Reading a minibinder's interface with RNA polymerase subunit sigma-70

The starting design is a 72-residue minibinder that lays its first two helices against a helical surface of its target, RNA polymerase subunit sigma-70. All structures and binding outcomes here are computed predictions, and none comes from an experiment.

Target sequence: MTVKEFLNQAYLLDQRIKSDTLECEELRLMAETISSPGFEEHFNASRNTDAPYVRTLEKLMELEEKIMTEMSLLLEVKQQIREVISQVDKNEYQMVLKYRYIHNYSWPRIADMLNVDATTVQRWHNKAIGRMVLPKNCINLKIAMVCN

Starting binder sequence: SALELIKEILAYLRELRKTPLALKMTDEVIDLIKAMRPLVRGEGPEVEEKKAEAERKFQFLKDSVKKAEENQ

Here is the predicted structure of the unmutated complex.
């Protein structure tokens, strides 16, 4: 796993959380539709009144648990990123890495915040990457989501 | 801090899921999850506003659970 891949894992995991949260919204709307008075009367025969509603809520709870796990993992990934960044011994390099990978600022915003041009930010970023050494126990989402 | 709040909320949600009330709280839980995501992602200068929103949703969930427990 490259240093850039390691640093981007927080972004990738956040995108997964976003997608799963949107799916939760869809399931919540489905459950709301099933529980409406008109829907319940239509399904008020003993054969299906509870099954679709309960199944939808169970799927929602499963997805919520998945999101909680993803959020916990994102916090762990960000902890490792902070630790690796702290080992970079130049303040300018640390600030570029923190702004980019902890705080998710755009490159133009980072340049503005540091009062330097975009070329300088890119140069500092490249030098910062070259100074980083990944720990042996670094999280790898491709492996963490699949058995090692 | 936002990190401590996120950890507290996740711990609470894990305990709630062990109870029969979990199925009754799904709307409140998803609203809280939505409020947490910006904090977990680490969105810049609005972190205090996002933290306050998550705290409100968290308190609303806790109040809803307490009310449901009193009605049992």
């Amino acid at each position: 796993m490259t240093v850039k891949e390691f640093l981007n894992q927080a972004y990738l995991l956040d995108q997964r959380i976003k997608s799963d949260t949107l799916e939760c919204e869809e399931l919540r709307l489905m459950a709301e539709t099933i529980s409406s008075p008109g829907f319940e009367e239509h399904f008020n025969a003993s054969r299906n009144t509870d099954a679709p509603y309960v199944r939808t809520l169970e799927k929602l709870m499963e997805l919520e648990e998945k999101i909680m796990t993803e959020m916990s993992l994102l916090l762990e990934v960000k902890q490792q990123i902070r630790e690796v960044i702290s080992q970079v011994d130049k303040n300018e390099y640390q600030m570029v890495l923190k702004y980019r990978y902890i705080h998710n600022y755009s490159w133009p915003r980072i340049a503005d915040m540091l009062n330097v041009d975009a070329t300088t930010v890119q140069r500092w970023h490249n030098k910062a990457i070259g100074r980083m050494v990944l720990p042996k126990n670094c999280i790898n989402l491709k492996i963490a989501m699949v058995c090692n | 801090s936002a990190l401590e709040l996120i950890k507290e909320i996740l711990a609470y949600l894990r305990e709630l899921r062990k109870t029969p009330l979990a199925l009754k709280m799904t709307d409140e839980v998803i609203d809280l999850i939505k409020a947490m995501r910006p904090l977990v992602r680490g969105e810049g200068p609005e972190v205090e506003e996002k933290k306050a929103e998550a705290e409100r949703k968290f308190q609303f969930l806790k109040d809803s659970v307490k009310k449901a427990e009193e009605n049992q």

Binder helix 1 rests leucines and an isoleucine on target Met68 and Leu75. Helix 2 runs from target Leu57 and Met61 to Met71 and Leu74, forming salt bridges with target Arg28, Glu25 and Asp14 along the way. Each mutant is made from, and compared with, the best design so far, called the reference.

1. Problem: In binder helix 2, Ala22 touches target Met61 and Ile30 lies against target Arg28. What do A22L and I30L do together? Solution: Predicted binding is greatly reduced, and the starting design remains the reference. The mutant has no reliable placement, so contacts cannot show whether added bulk at 22 or altered branching at 30 is responsible.

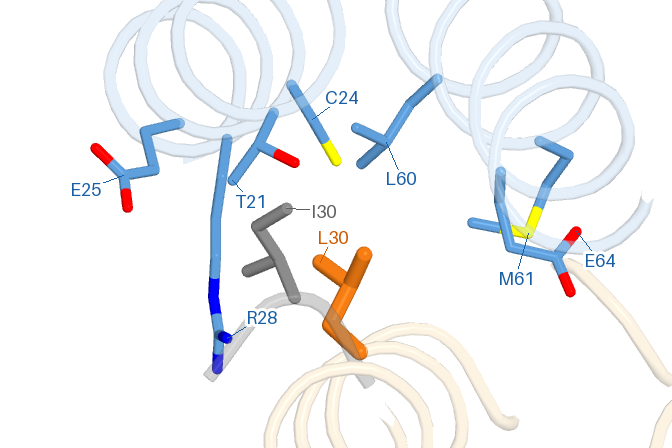
I30L near target Cys24, Arg28 and Leu60, with the old side chain in gray, the new one in orange and target residues in blue. These views use one predicted model apiece and draw its polar contacts as dashes; the text goes by what most predictions agree on, which may be fewer bonds.

2. Problem: Also in helix 2, Leu23 contacts target Leu57 and Met61, while Asp27 leans on target Arg28. How do L23F and D27P fare? Solution: The pair is computed to be unfavorable and is dropped. Both positions keep their partners, and binder Val40 adds target Leu75, so the contacts do not explain the loss. Proline may strain the helix.

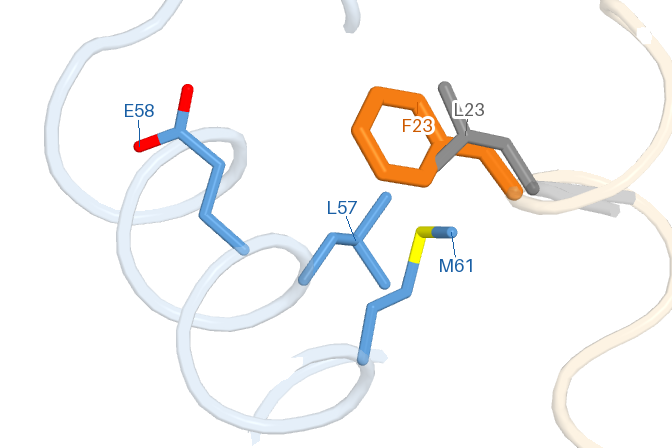
L23F beside target Leu57, Glu58 and Met61.

3. Problem: Lys34 in helix 2 pairs with target Glu25 but lies near the like-charged target Arg28. Gly42, in the following loop, grazes target Lys78, Ile102 and His103. What follows from K34I and G42A? Solution: They are predicted to destabilize the complex severely, and the reference stands. No dependable pose emerges. Losing the salt bridge or restricting the loop could each contribute.

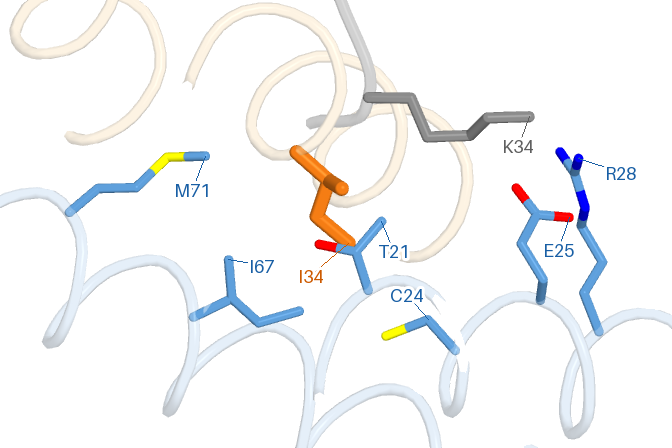
K34I with target Thr21, Glu25 and Arg28.

4. Problem: Binder Ala22 and Leu23 both touch target Met61, and Leu23 also reaches target Leu57. What if A22L and L23A swap their side chains? Solution: The swap is predicted to be highly damaging and is discarded. The binder's position becomes uncertain. A22L has now appeared in two large losses, which casts suspicion on bulk there without isolating it.

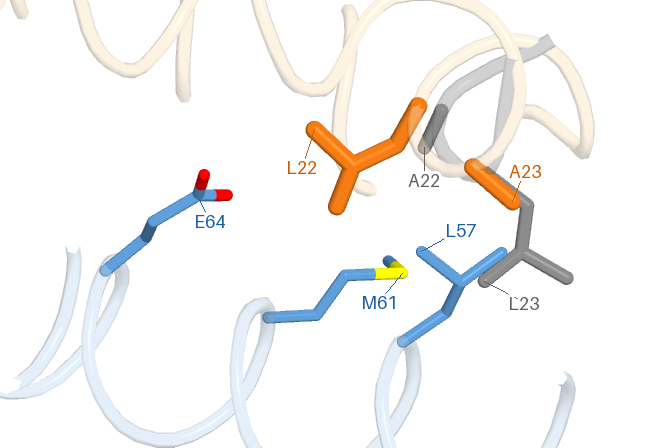
A22L and L23A near target Leu57 and Met61.

5. Problem: Helix 2 meets target Arg28 with both Asp27 and Asp31, the latter through a salt bridge. What is the effect of D27Y and D31W? Solution: Predicted binding is sharply reduced, so neither is kept. There is no trustworthy pose to inspect. Aromatic rings can stack on arginine, but two large ones may crowd this site while removing its complementary charge.

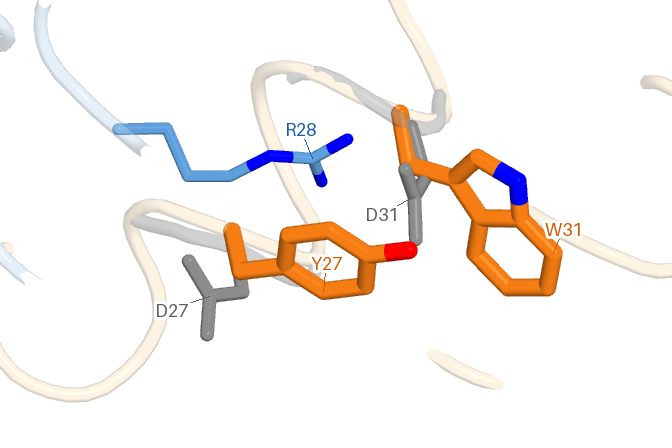
D27Y and D31W around target Arg28.

6. Problem: Leu10 in helix 1 rests on target Met68, and Val40 in helix 2 on target Met71 and Leu74. What comes of enlarging both with L10F and V40I? Solution: Predicted binding is essentially unchanged, and the reference stays. Phe10 meets target Met71, Ser72 and Leu75, while Ile40 adds target Leu75 and a backbone hydrogen bond to target Lys78. This patch seems to accommodate the extra hydrophobic bulk without rewarding it.

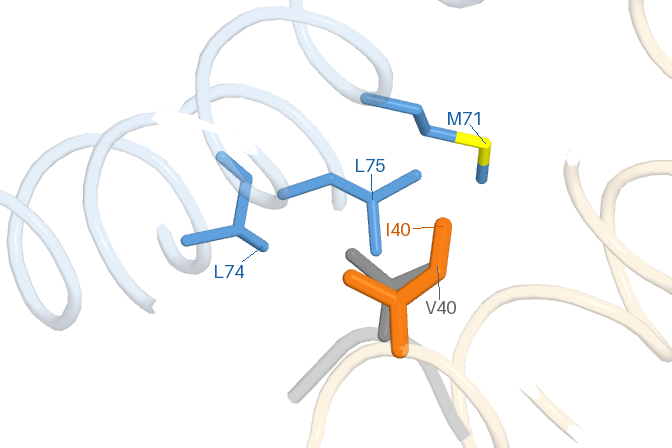
V40I among target Met71, Leu74 and Leu75.

7. Problem: Leu13 in helix 1 covers target Met68, and binder Gly42 lies at the edge of the interface. How does L13H with G42A compare? Solution: It is computed to be strongly unfavorable and is set aside. The complex cannot be modelled with confidence. Polar histidine may cover methionine poorly, though G42A, present in an earlier loss too, could be responsible.

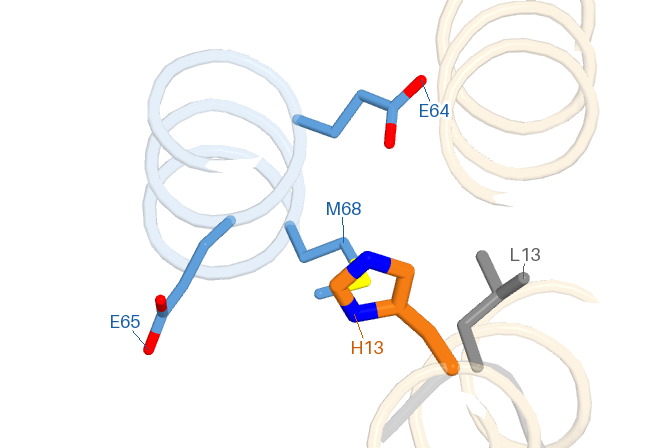
L13H facing target Glu64, Glu65 and Met68.

8. Problem: Leu23, early in helix 2, contacts target Leu57 and Met61, while Pro45 in helix 3 only brushes target Tyr105. What do L23P and P45E bring? Solution: Predicted binding is greatly improved, and this mutant becomes the reference. Pro23 keeps target Met61, and Glu45 forms a salt bridge with target Arg109. The new charge pair may help, as may proline's rigidity near a helix start, but their effects are not separated.

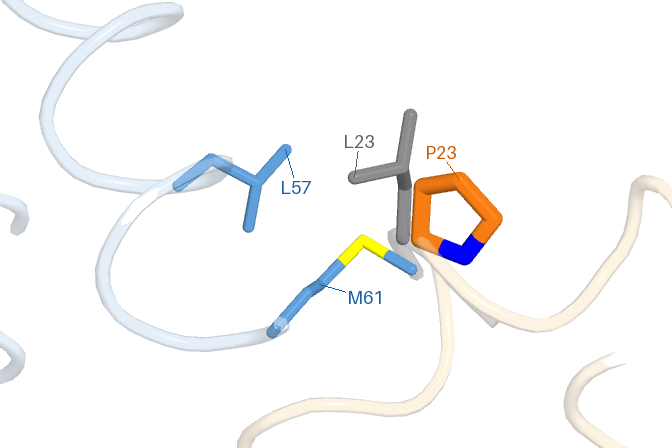
L23P next to target Leu57 and Met61.

9. Problem: Arg17 in helix 1 pairs with target Glu65, touches target Met68 and hydrogen-bonds to the backbone of target Met61. Arg37 in helix 2 pairs with target Asp14 and touches target Ile17 and Lys18. What happens with R17E and R37Q? Solution: They are predicted to diminish binding and are not carried forward. Glu17 faces the like charge of target Glu65, and Gln37 retains only target Ile17. These acidic sites probably prefer positive partners.

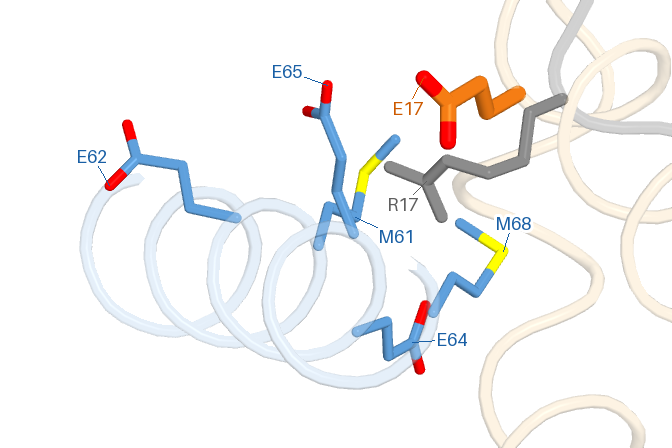
R17E near target Met61, Glu65 and Met68.

10. Problem: In the reference, Thr26 of helix 2 touches target Leu57 and Glu64, and binder Asp31 pairs with target Arg28. What results from T26W and D31N? Solution: The pair is predicted to be tolerated, without displacing the reference. Trp26 spreads over target Arg28, Ala31, Leu57 and Leu60 and hydrogen-bonds to target Tyr53. Asn31 hydrogen-bonds to target Arg28. A broader footprint need not mean better predicted binding.

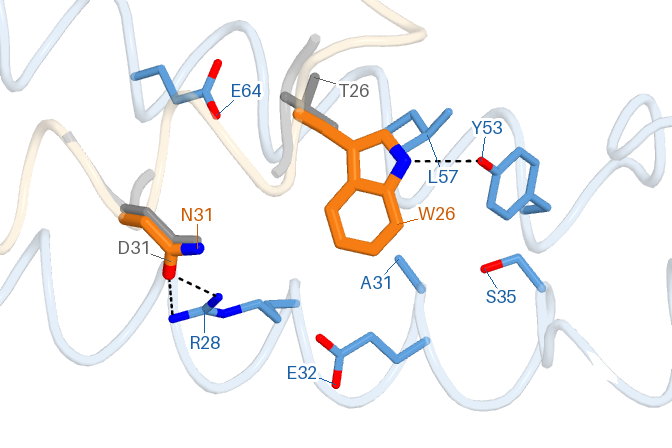
T26W and D31N with target Arg28, Tyr53 and Leu57.

11. Problem: Binder Asp31 holds its salt bridge to target Arg28, and Glu43 in the binder's loop skims target Arg82 and His103. How do D31G and E43D affect the complex? Solution: Predicted binding is about the same, so the reference holds. Gly31 has no stable partner, Asp43 grazes target His103, and binder Leu3 picks up target Glu76. The salt bridge at 31 appears dispensable.

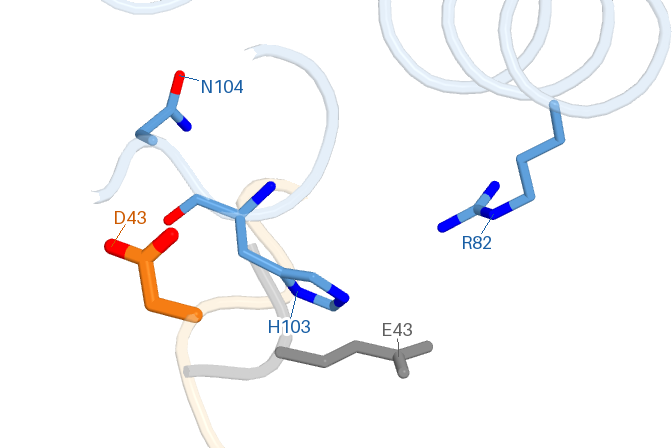
E43D beside target Arg82, His103 and Asn104.

12. Problem: Binder Leu10 sits on target Met68, and binder Ile30 nestles among target Cys24, Arg28 and Leu60. Where do L10F and I30A lead? Solution: They are predicted to destabilize the complex and are dropped. The binder shifts, taking Phe10 to target Leu60, Met61 and Glu64 and leaving Ala30 scarcely touching target Glu65. Binder Pro23, Val29 and Ile33 lose contacts too. Since L10F was tolerated in another pairing, trimming Ile30 is the likelier cause.

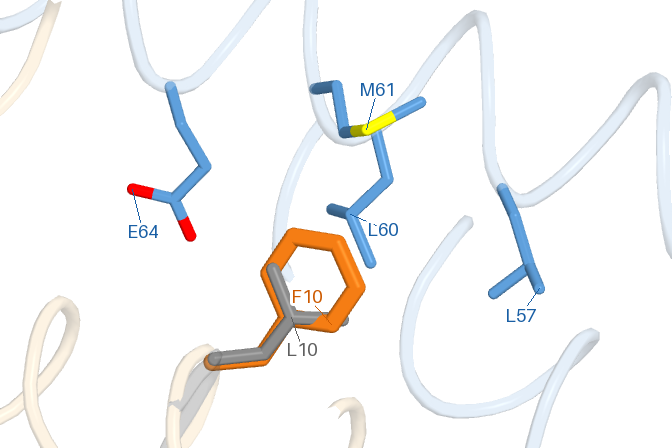
L10F with target Leu60, Met61 and Glu64.

13. Problem: Arg14 in helix 1 touches target Met68 and hydrogen-bonds to target Ser72. Binder Val40 sits against target Met71 and Leu74, with a backbone hydrogen bond to target Lys78. What about R14F and V40K? Solution: This combination is predicted to be very damaging, and the reference is retained. No convincing pose is found. Lysine would plausibly be costly in a hydrophobic patch beside another lysine, although R14F may share the blame.

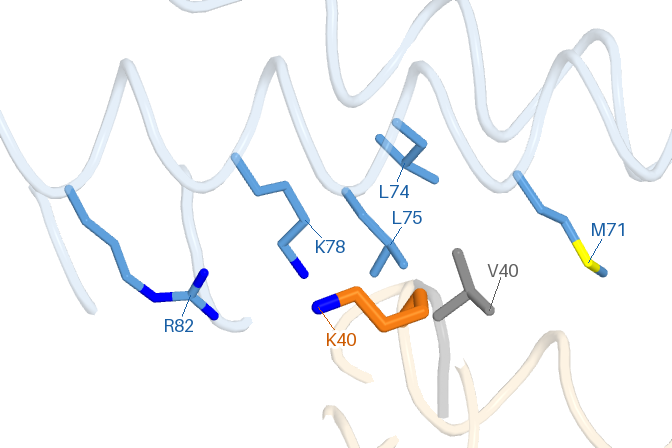
V40K near target Met71, Leu74 and Lys78.

14. Problem: Along helix 1, Ile6 touches target Leu75 and Leu13 touches target Met68. What do I6V and L13Y change? Solution: They are predicted to boost binding, giving a new reference. Val6 contacts target Met71, Ser72 and Leu75. Tyr13 lies across target Glu64, Glu65 and Met68, hydrogen-bonding to Glu64. Binder Leu3 and Lys7 gain target Glu76, the latter by a salt bridge, and binder Ile33 gains target Met68. Tyrosine may suit this border between oily and acidic surface, and valine may let the helix settle closer.

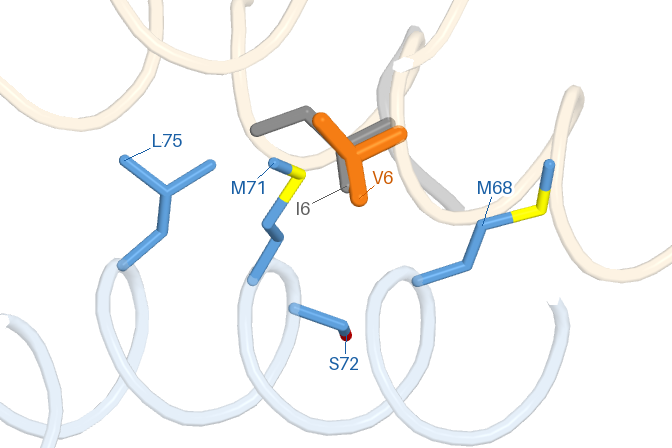
I6V facing target Met71, Ser72 and Leu75.

15. Problem: Leu3 in helix 1 contacts target Ser72, Leu75 and Glu76, while binder Val40 covers target Met71, Leu74 and Leu75. How do L3H and V40M perform? Solution: Predicted binding is reduced, and neither is adopted. Met40 keeps valine's partners, but His3 holds only target Leu75. Despite new contacts elsewhere on helix 1, binder Val6 loses target Met71 and Ser72, and binder Lys7 loses its salt bridge. This points tentatively to L3H.

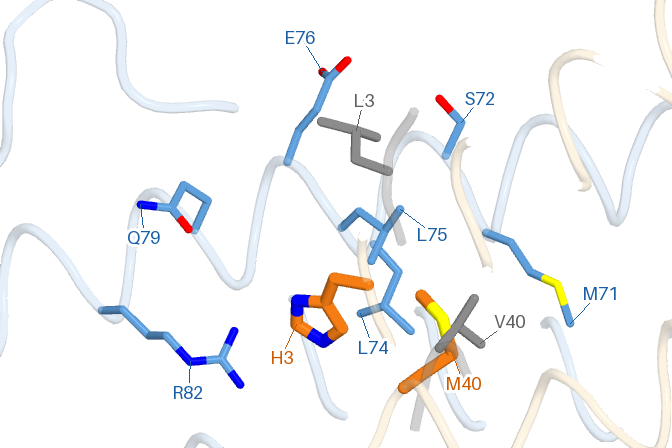
V40M and L3H around target Met71, Leu75 and Glu76.

16. Problem: Binder Arg17 pairs with target Glu65 and touches target Met61 and Glu62. Binder Asp27 now pairs with target Arg28, close to the like-charged target Glu32. What do R17L and D27Y do? Solution: They are computed to be highly unfavorable, leaving the reference in place. The binder moves, with Leu17 on target Leu57 and Glu58 and Tyr27 on target Glu32. Other contacts form, but binder Leu3 and Val6 lose partners. The two removed salt bridges may help keep the helices in register.

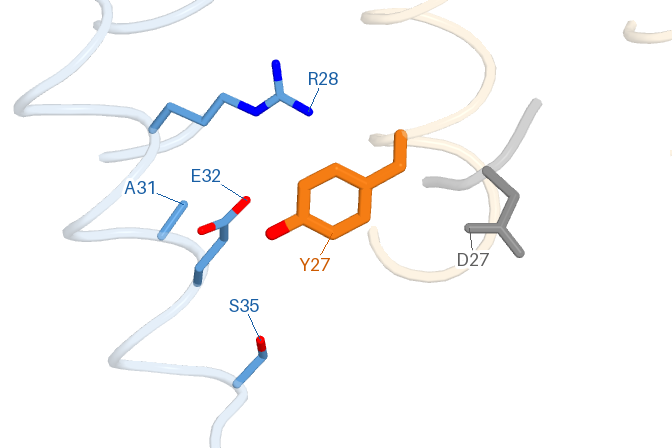
D27Y beside target Arg28 and Glu32.

17. Problem: Arg41, ending helix 2, has a salt bridge to target Asp14 and a backbone hydrogen bond to target Lys78, which binder Gly42 lightly touches. What is the result of R41M and G42S? Solution: Predicted binding is practically unchanged, and the reference is kept. Met41 loses both bonds but still lies against target Asp14, and Ser42 grazes target Lys78. Neither the charge at 41 nor glycine at 42 seems essential.

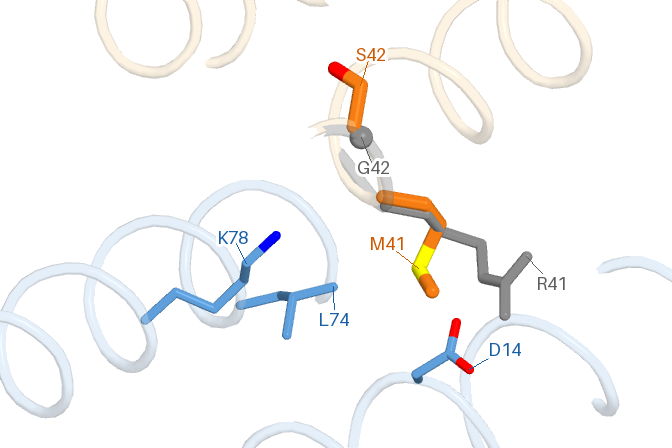
R41M and G42S near target Asp14, Leu74 and Lys78.

The best design overall is mutant 14, carrying I6V, L13Y, L23P and P45E. Its predicted binding is greatly improved over the start, and its interface is modelled with confidence.

Final binder sequence: SALELVKEILAYYRELRKTPLAPKMTDEVIDLIKAMRPLVRGEGEEVEEKKAEAERKFQFLKDSVKKAEENQ

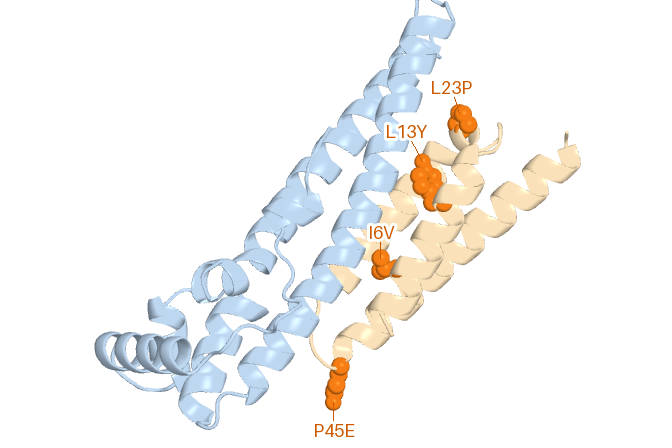
The final complex, with the target in pale blue, the binder in pale orange and side chains that differ from the start as orange spheres.

For this target, the predictions favor a hydrophobic strip bordered by complementary charges. Binder Leu3, Val6, Leu10, Ile33, Met36 and Val40 cover the surface around target Met68, Met71 and Leu75, while binder Ile30 fills the space by target Cys24, Arg28 and Leu60. At the borders, binder Arg17 and Arg37 meet target Glu65 and Asp14, and binder Lys7 and Asp27 meet target Glu76 and Arg28.

Within the binder, Tyr13, offering both a ring and a hydrogen bond, is favored together with Val6. Pro23 is favored together with Glu45, although the latter's salt bridge is not among the final contacts. Positions 31 and 41 can give up their charges, and positions 10, 26 and 40 can accept larger hydrophobic side chains in some pairings, with no predicted gain.

Because the mutations come in pairs, the cautions are inferences. The predictions favor a binder that avoids charge at 40, histidine at 3 or 13, added bulk at 22, a smaller or reshaped side chain at 30, and loss of the charged residues at 17, 27, 34 and 37.